How does a small helical protein hold on to a surface that is both strongly acidic and, in places, oily? This site on YceD, the large ribosomal RNA subunit accumulation protein from Alcaligenaceae, mixes aspartates and glutamates with leucines and aromatic rings. A binder must cover the nonpolar patches while compensating each carboxylate for any water it displaces.

The target sequence is: MDTSLYTLDTLAFTRLGEQRAGELTVSQLSRATEGLPSQKDQVFTWSAQGRVDSTGRAFIHLKIDGYMMLSCQRCMKPMQWPVQVDNHLEVVTTEAELDLDEEDVEGPDRILASTRFDLFELIEDEIILALPYVARHDECPSLPEGYPQEDEPDFTSDKPNPFAVLSKLKKP

The starting minibinder, 65 residues long, is: QKLLIRFVEYYFDQFQKAKNAGKDVEARAKSFLEKIRQAKSEAELEKVKQEIKKKIRRMSWKYRQ

All structures and binding effects described here are computed predictions, not experimental observations.

At the start, the binder's first helix lays Phe7, Tyr10 and Tyr11 along the target helix running from Glu121 to Leu129. Its third helix presents lysines and arginines to acidic groups and backbone, flanked by its Leu45 and Trp61. Each trial modifies the best design so far, initially this one, and is judged against it.

Trial 1 puts histidine in place of Leu3 and proline in place of Trp61, and is expected to hurt badly. The leucine had rested on target Leu131, and the tryptophan on target Glu95 and Leu112; the variant cannot be placed reliably. Proline removes a broad ring and lacks the backbone NH that a helix uses, a plausible cause, though the two effects cannot be separated.

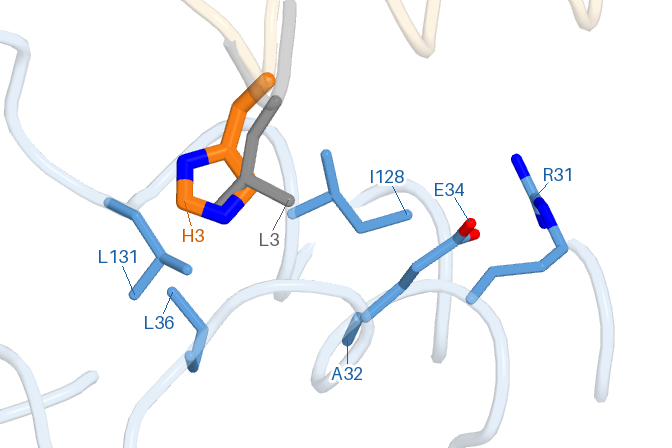
Histidine in place of Leu3 is overlaid on the earlier pose near target Leu36 and Leu131, with the old side chain gray, the new one orange and target residues blue. Each close-up shows one of several predicted models, with close polar atoms joined by dashes; only those that persist from model to model count as bonds in the text.

In trial 2, phenylalanine in place of Leu45 and tyrosine in place of Arg64 are expected to hurt greatly. Phenylalanine keeps the leucine's contact with target Tyr133, but tyrosine offers nothing steady for the lost salt bridge to target Glu121. The binder shifts, and its Trp61 leaves target Glu95, suggesting that the charge pair steadies this end.

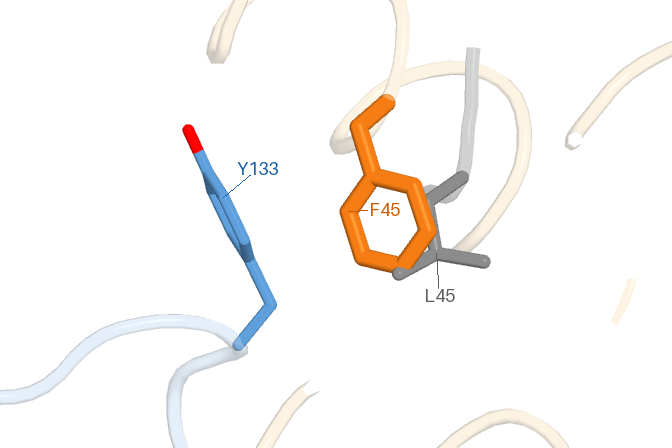
Phenylalanine in place of Leu45 is shown beside target Tyr133.

Trial 3, with tryptophan in place of Leu45 and isoleucine in place of Lys49, is expected to hurt severely. No dependable binding arrangement emerges. Isoleucine cannot supply the lysine's hydrogen bond to the backbone of target Leu129, and tryptophan may be too bulky beside target Tyr133.

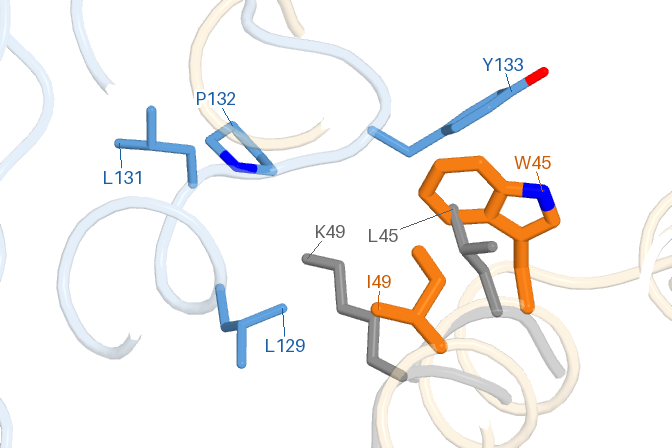
Tryptophan in place of Leu45 and isoleucine in place of Lys49 are overlaid on the earlier pose near target Leu129 and Tyr133.

Tyrosine in place of Trp61 and histidine in place of Arg64 make up trial 4, which is expected to hurt. The smaller ring at 61 still covers target Leu112 but no longer reaches target Glu95. Histidine, shorter than arginine and mostly neutral, gives up the salt bridge to target Glu121. Either loss could account for the decline.

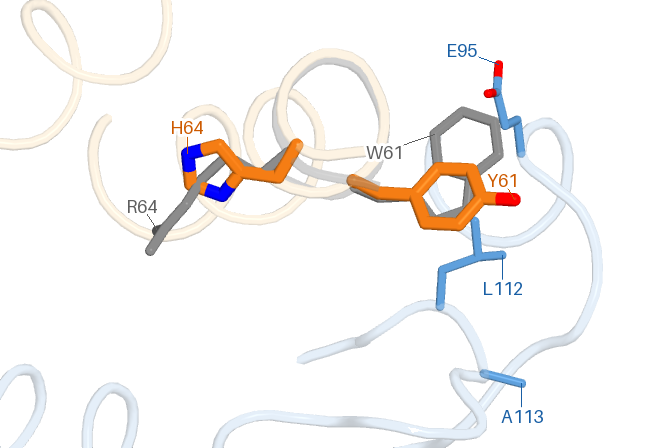
Tyrosine in place of Trp61 and histidine in place of Arg64 appear with target Glu95 and Leu112, the old binder overlaid on the new pose.

Trial 5 brings histidine in place of Lys53 and valine in place of Lys55. The pair is expected to hurt a great deal. These third-helix lysines had formed salt bridges with target Asp109 and Glu102, respectively, and the variant's position is uncertain. Removing two positive charges probably weakens attraction to the acidic loop.

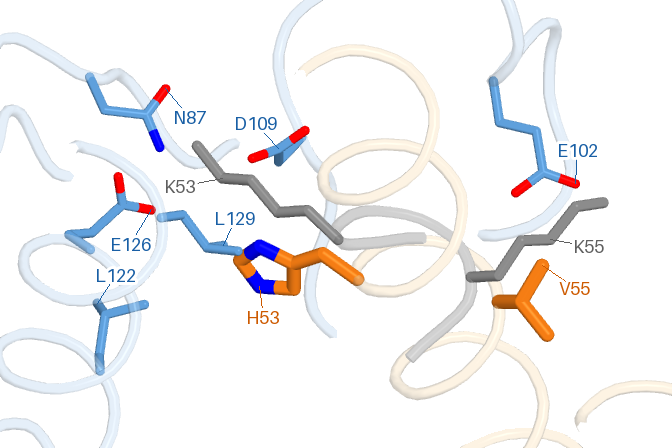
Histidine in place of Lys53 and valine in place of Lys55 are overlaid on the earlier pose near target Glu102 and Asp109.

With lysine in place of Tyr11 and tyrosine in place of Lys53, trial 6 is expected to hurt sharply. Binder Tyr11 had lain against target Glu121 and Asp125, hydrogen bonding to the latter, while binder Lys53 paired with target Asp109. No trustworthy complex results despite an unchanged net charge, so where each group sits appears to matter.

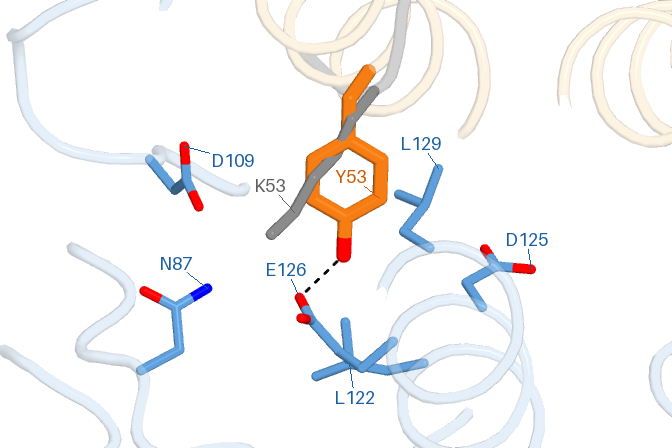
Tyrosine in place of Lys53 is shown with target Asp109, Glu126 and Leu129.

Trial 7 combines alanine in place of Tyr11 with tyrosine in place of Lys53, and is expected to hurt heavily. Again the binder has no clear placement. Alanine offers target Asp125 neither ring nor hydroxyl, and tyrosine cannot form a salt bridge with target Asp109. The substitution shared with trial 6 is a suspect, but neither trial isolates it.

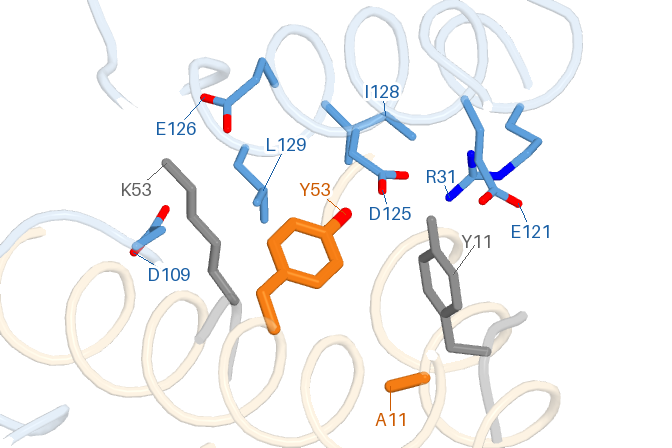
Alanine in place of Tyr11 and tyrosine in place of Lys53 are overlaid on the earlier pose near target Asp109, Glu121 and Asp125.

In trial 8, arginine in place of Lys40 and tyrosine in place of Leu45 are expected to help, and both are carried forward. Loop position 40 has no lasting target contact before or after. Tyrosine meets target Tyr133 as leucine did, and binder Glu42 gains a hydrogen bond to the backbone of target Val134. Contact between the rings may seat the third helix better, although the arginine could contribute indirectly.

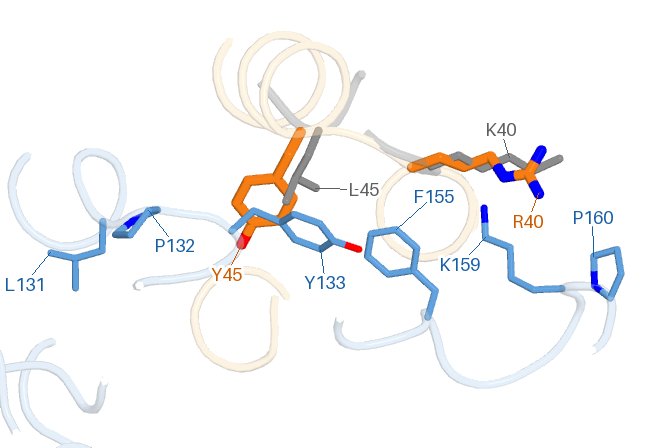
Arginine in place of Lys40 and tyrosine in place of Leu45 appear with target Tyr133, Phe155 and Lys159.

Trial 9 puts leucine in place of Phe7 and glutamate in place of Tyr45, a combination expected to hurt greatly. In the best design so far, Phe7 covers target Asp125, Ile128 and Leu129, and Tyr45 meets target Tyr133. The variant docks without confidence, perhaps because it loses both rings and brings negative charge to an acidic partner.

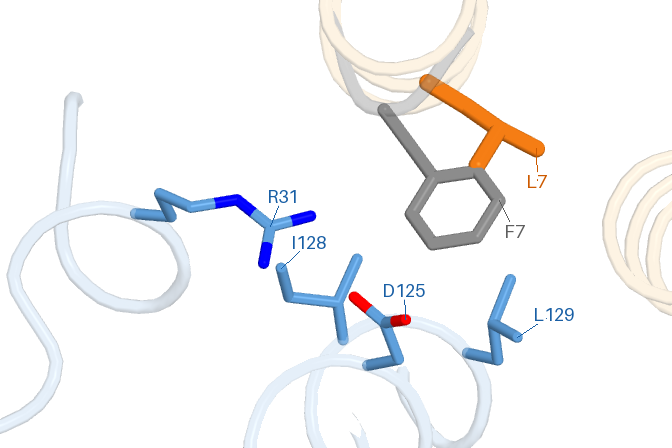
Leucine in place of Phe7 is overlaid on the earlier pose near target Asp125, Ile128 and Leu129.

Asparagine in place of Phe7 and methionine in place of Arg37, in trial 10, are expected to hurt badly. Of the phenylalanine's partners, asparagine retains only target Ile128. The binder moves, and its Glu42 loses the bond to target Val134. Position 37, previously free, now touches target Lys159 and Pro160, and binder Glu9 reaches target Val165, but these peripheral gains apparently cannot replace central packing.

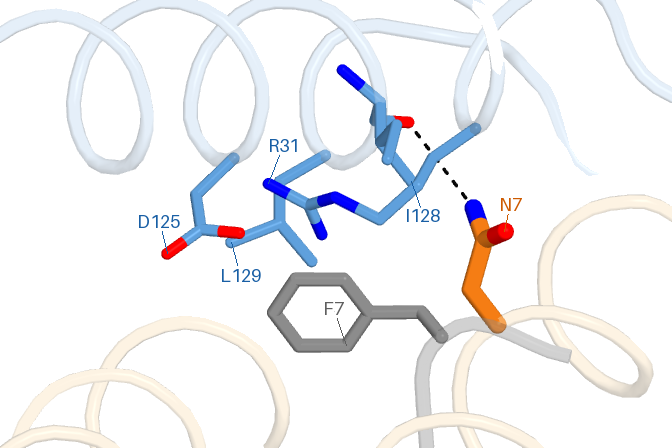
Asparagine in place of Phe7 is shown with target Asp125, Ile128 and Leu129.

Trial 11 has asparagine in place of Tyr11 and leucine in place of Tyr45. It is expected to hurt severely, and leaves the complex poorly defined. Asparagine can hydrogen bond but is probably too short to copy tyrosine's contacts with target Glu121 and Asp125, while leucine undoes the ring pairing with target Tyr133.

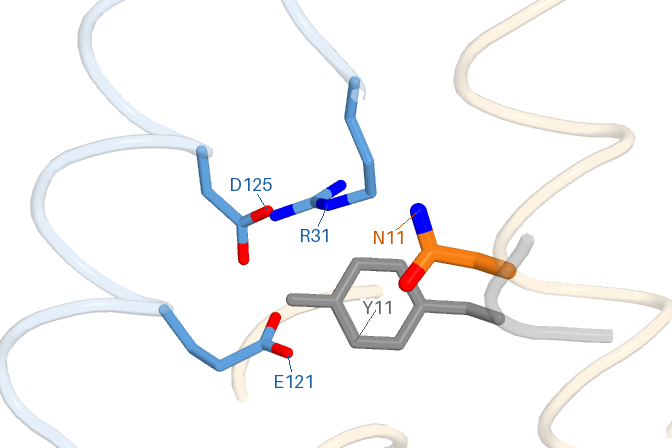
Asparagine in place of Tyr11 is shown with target Glu121 and Asp125.

For trial 12, glutamate in place of Tyr10 and asparagine in place of Arg58 are expected to hurt markedly. Binder Tyr10 had leaned on target Arg31 and hydrogen bonded to target Glu121, whereas binder Arg58 only grazed target Leu98 and Asp101. The variant has no reliable placement; repulsion from Glu121 and the lost positive charge are both plausible causes.

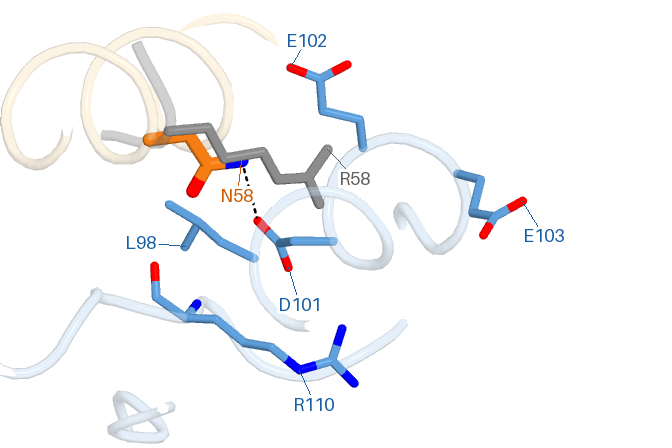
Asparagine in place of Arg58 is shown with target Leu98, Asp101 and Glu102.

Trial 13 introduces arginine in place of Tyr10 and arginine in place of the binder's Glu34, and is expected to hurt a great deal. Position 34, on the second helix, had no steady partner, and the new complex is uncertain. Extra positive charge seems no substitute for the ring at 10, where arginine might also repel target Arg31.

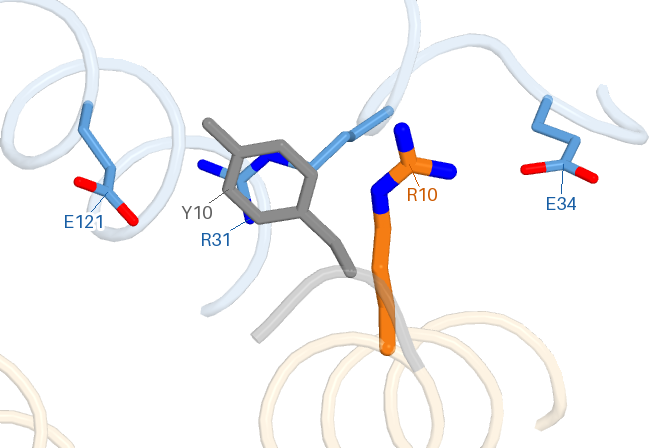
Arginine in place of Tyr10 is shown with target Arg31, Glu34 and Glu121.

Threonine in place of Tyr10 and lysine in place of Arg58 form trial 14, expected to hurt heavily. Lysine settles against target Leu98, which arginine only brushed, but threonine loses the tyrosine's hold on target Arg31 and Glu121. The binder shifts, breaking its Glu42 bond to target Val134. Since charge is conserved, the missing ring is the likelier cause.

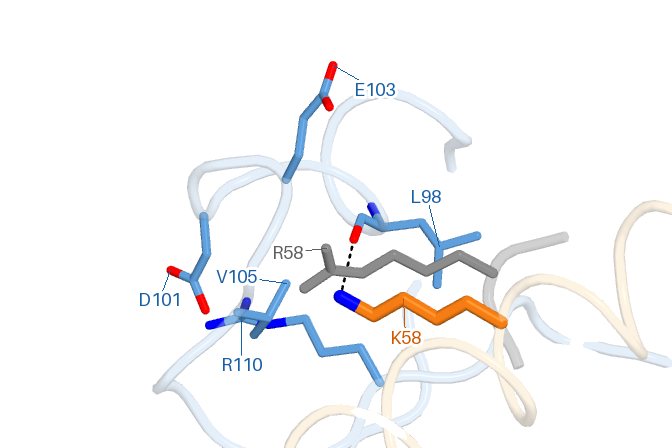
Lysine in place of Arg58 is shown with target Leu98, Asp101 and Arg110.

Trial 15 puts proline in place of Gln1 and histidine in place of Leu3. Together they are expected to help, and both join the best design so far. Glutamine had only skimmed target Tyr133, whereas proline rests against both it and target Phe155. Histidine turns the leucine's glancing contacts into packing with target Leu36 and Leu131. These gains seem to outweigh the loss of binder Arg6's salt bridge to target Glu34 and binder Phe7's contact with target Ile128. The same histidine appeared in trial 1, which suggests that proline at 61 was the trouble there, though the surrounding design differs.

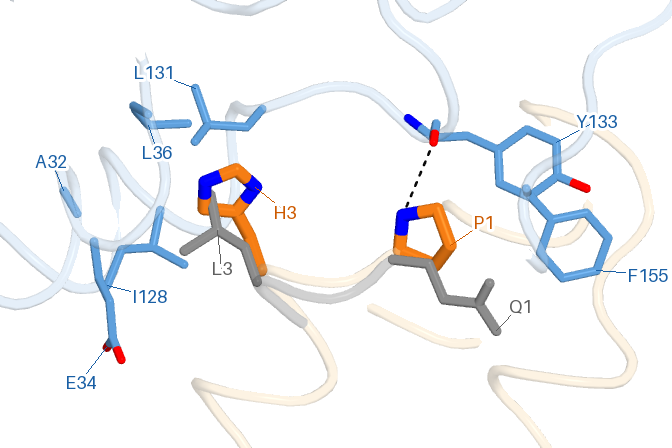
Proline in place of Gln1 and histidine in place of Leu3 appear with target Leu36, Leu131, Tyr133 and Phe155.

In trial 16, lysine in place of Gln50 and arginine in place of Lys62 are expected to make little difference, and neither is kept. Lysine preserves the contact with target Val105 and adds a salt bridge to target Glu106, while position 62 goes from free to lightly touching target Glu95. The new charge pair may gain little over hydration by water.

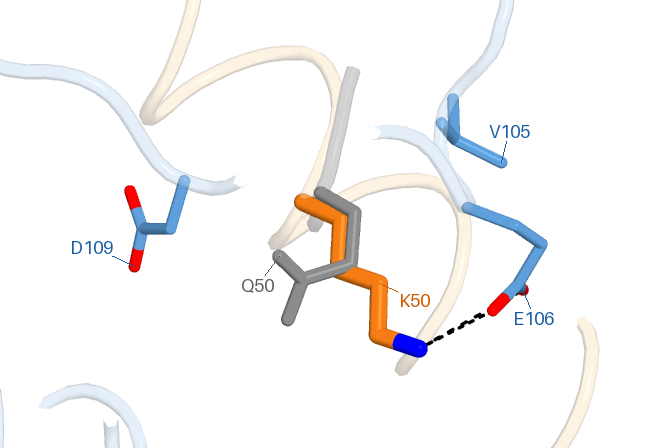
Lysine in place of Gln50 is shown with target Val105, Glu106 and Asp109.

Trial 17, with phenylalanine in place of Ala29 and asparagine in place of Ser41, is expected to be roughly neutral and is not adopted. Position 29 stays off the interface, and position 41 still only brushes target Tyr133. Elsewhere, binder Arg58 trades target Glu95 and Asp99 for Glu102 and nears the like charge of target Arg110, while binder Gln50 leaves target Val105. The local contacts do not explain these distant changes.

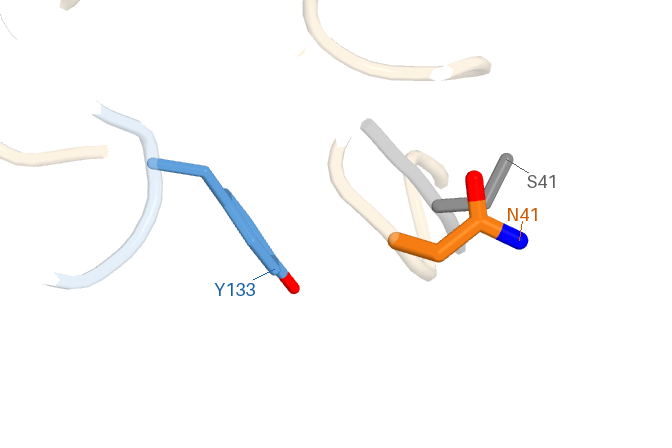
Asparagine in place of Ser41 is shown beside target Tyr133.

The best design overall comes from trial 15. It carries Pro1, His3, Arg40 and Tyr45, which together are expected to help greatly relative to the start.

Its sequence is: PKHLIRFVEYYFDQFQKAKNAGKDVEARAKSFLEKIRQARSEAEYEKVKQEIKKKIRRMSWKYRQ

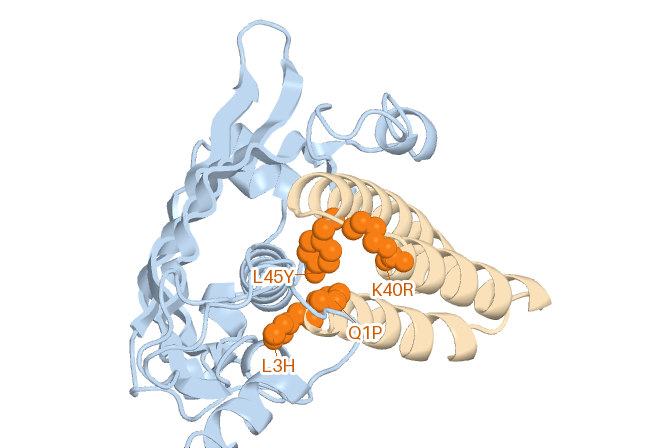
The whole final complex has the target in pale blue, the binder in pale orange and the side chains that differ from the start as orange spheres.

The predictions favor a binder with aromatic side chains along its first helix: Phe7 over target Asp125 and Leu129, and Tyr10 and Tyr11 combining packing with hydrogen bonds to target Glu121 and Asp125. They also favor snug coverage of the target patch formed by Leu36, Leu131, Tyr133 and Phe155, here by the binder's Pro1, His3 and Tyr45.

Along the third helix and just beyond, the preference is for long, positive side chains. Binder Lys53 and Arg57 pair with target Asp109 and Glu126, and binder Lys55, Arg58 and Arg64 engage further carboxylates. Binder Lys49 and Lys54 hydrogen bond to target backbone, while the broad ring of Trp61 spans target Glu95 and Leu112.

Because substitutions came in pairs, each single-position preference is an inference. Taken together, the predictions argue against shrinking or charging the central aromatics, removing the established salt bridges, or putting proline in the third helix. They favor charge aimed at particular partners around well-packed rings, and show little reward for merely adding contacts at the rim.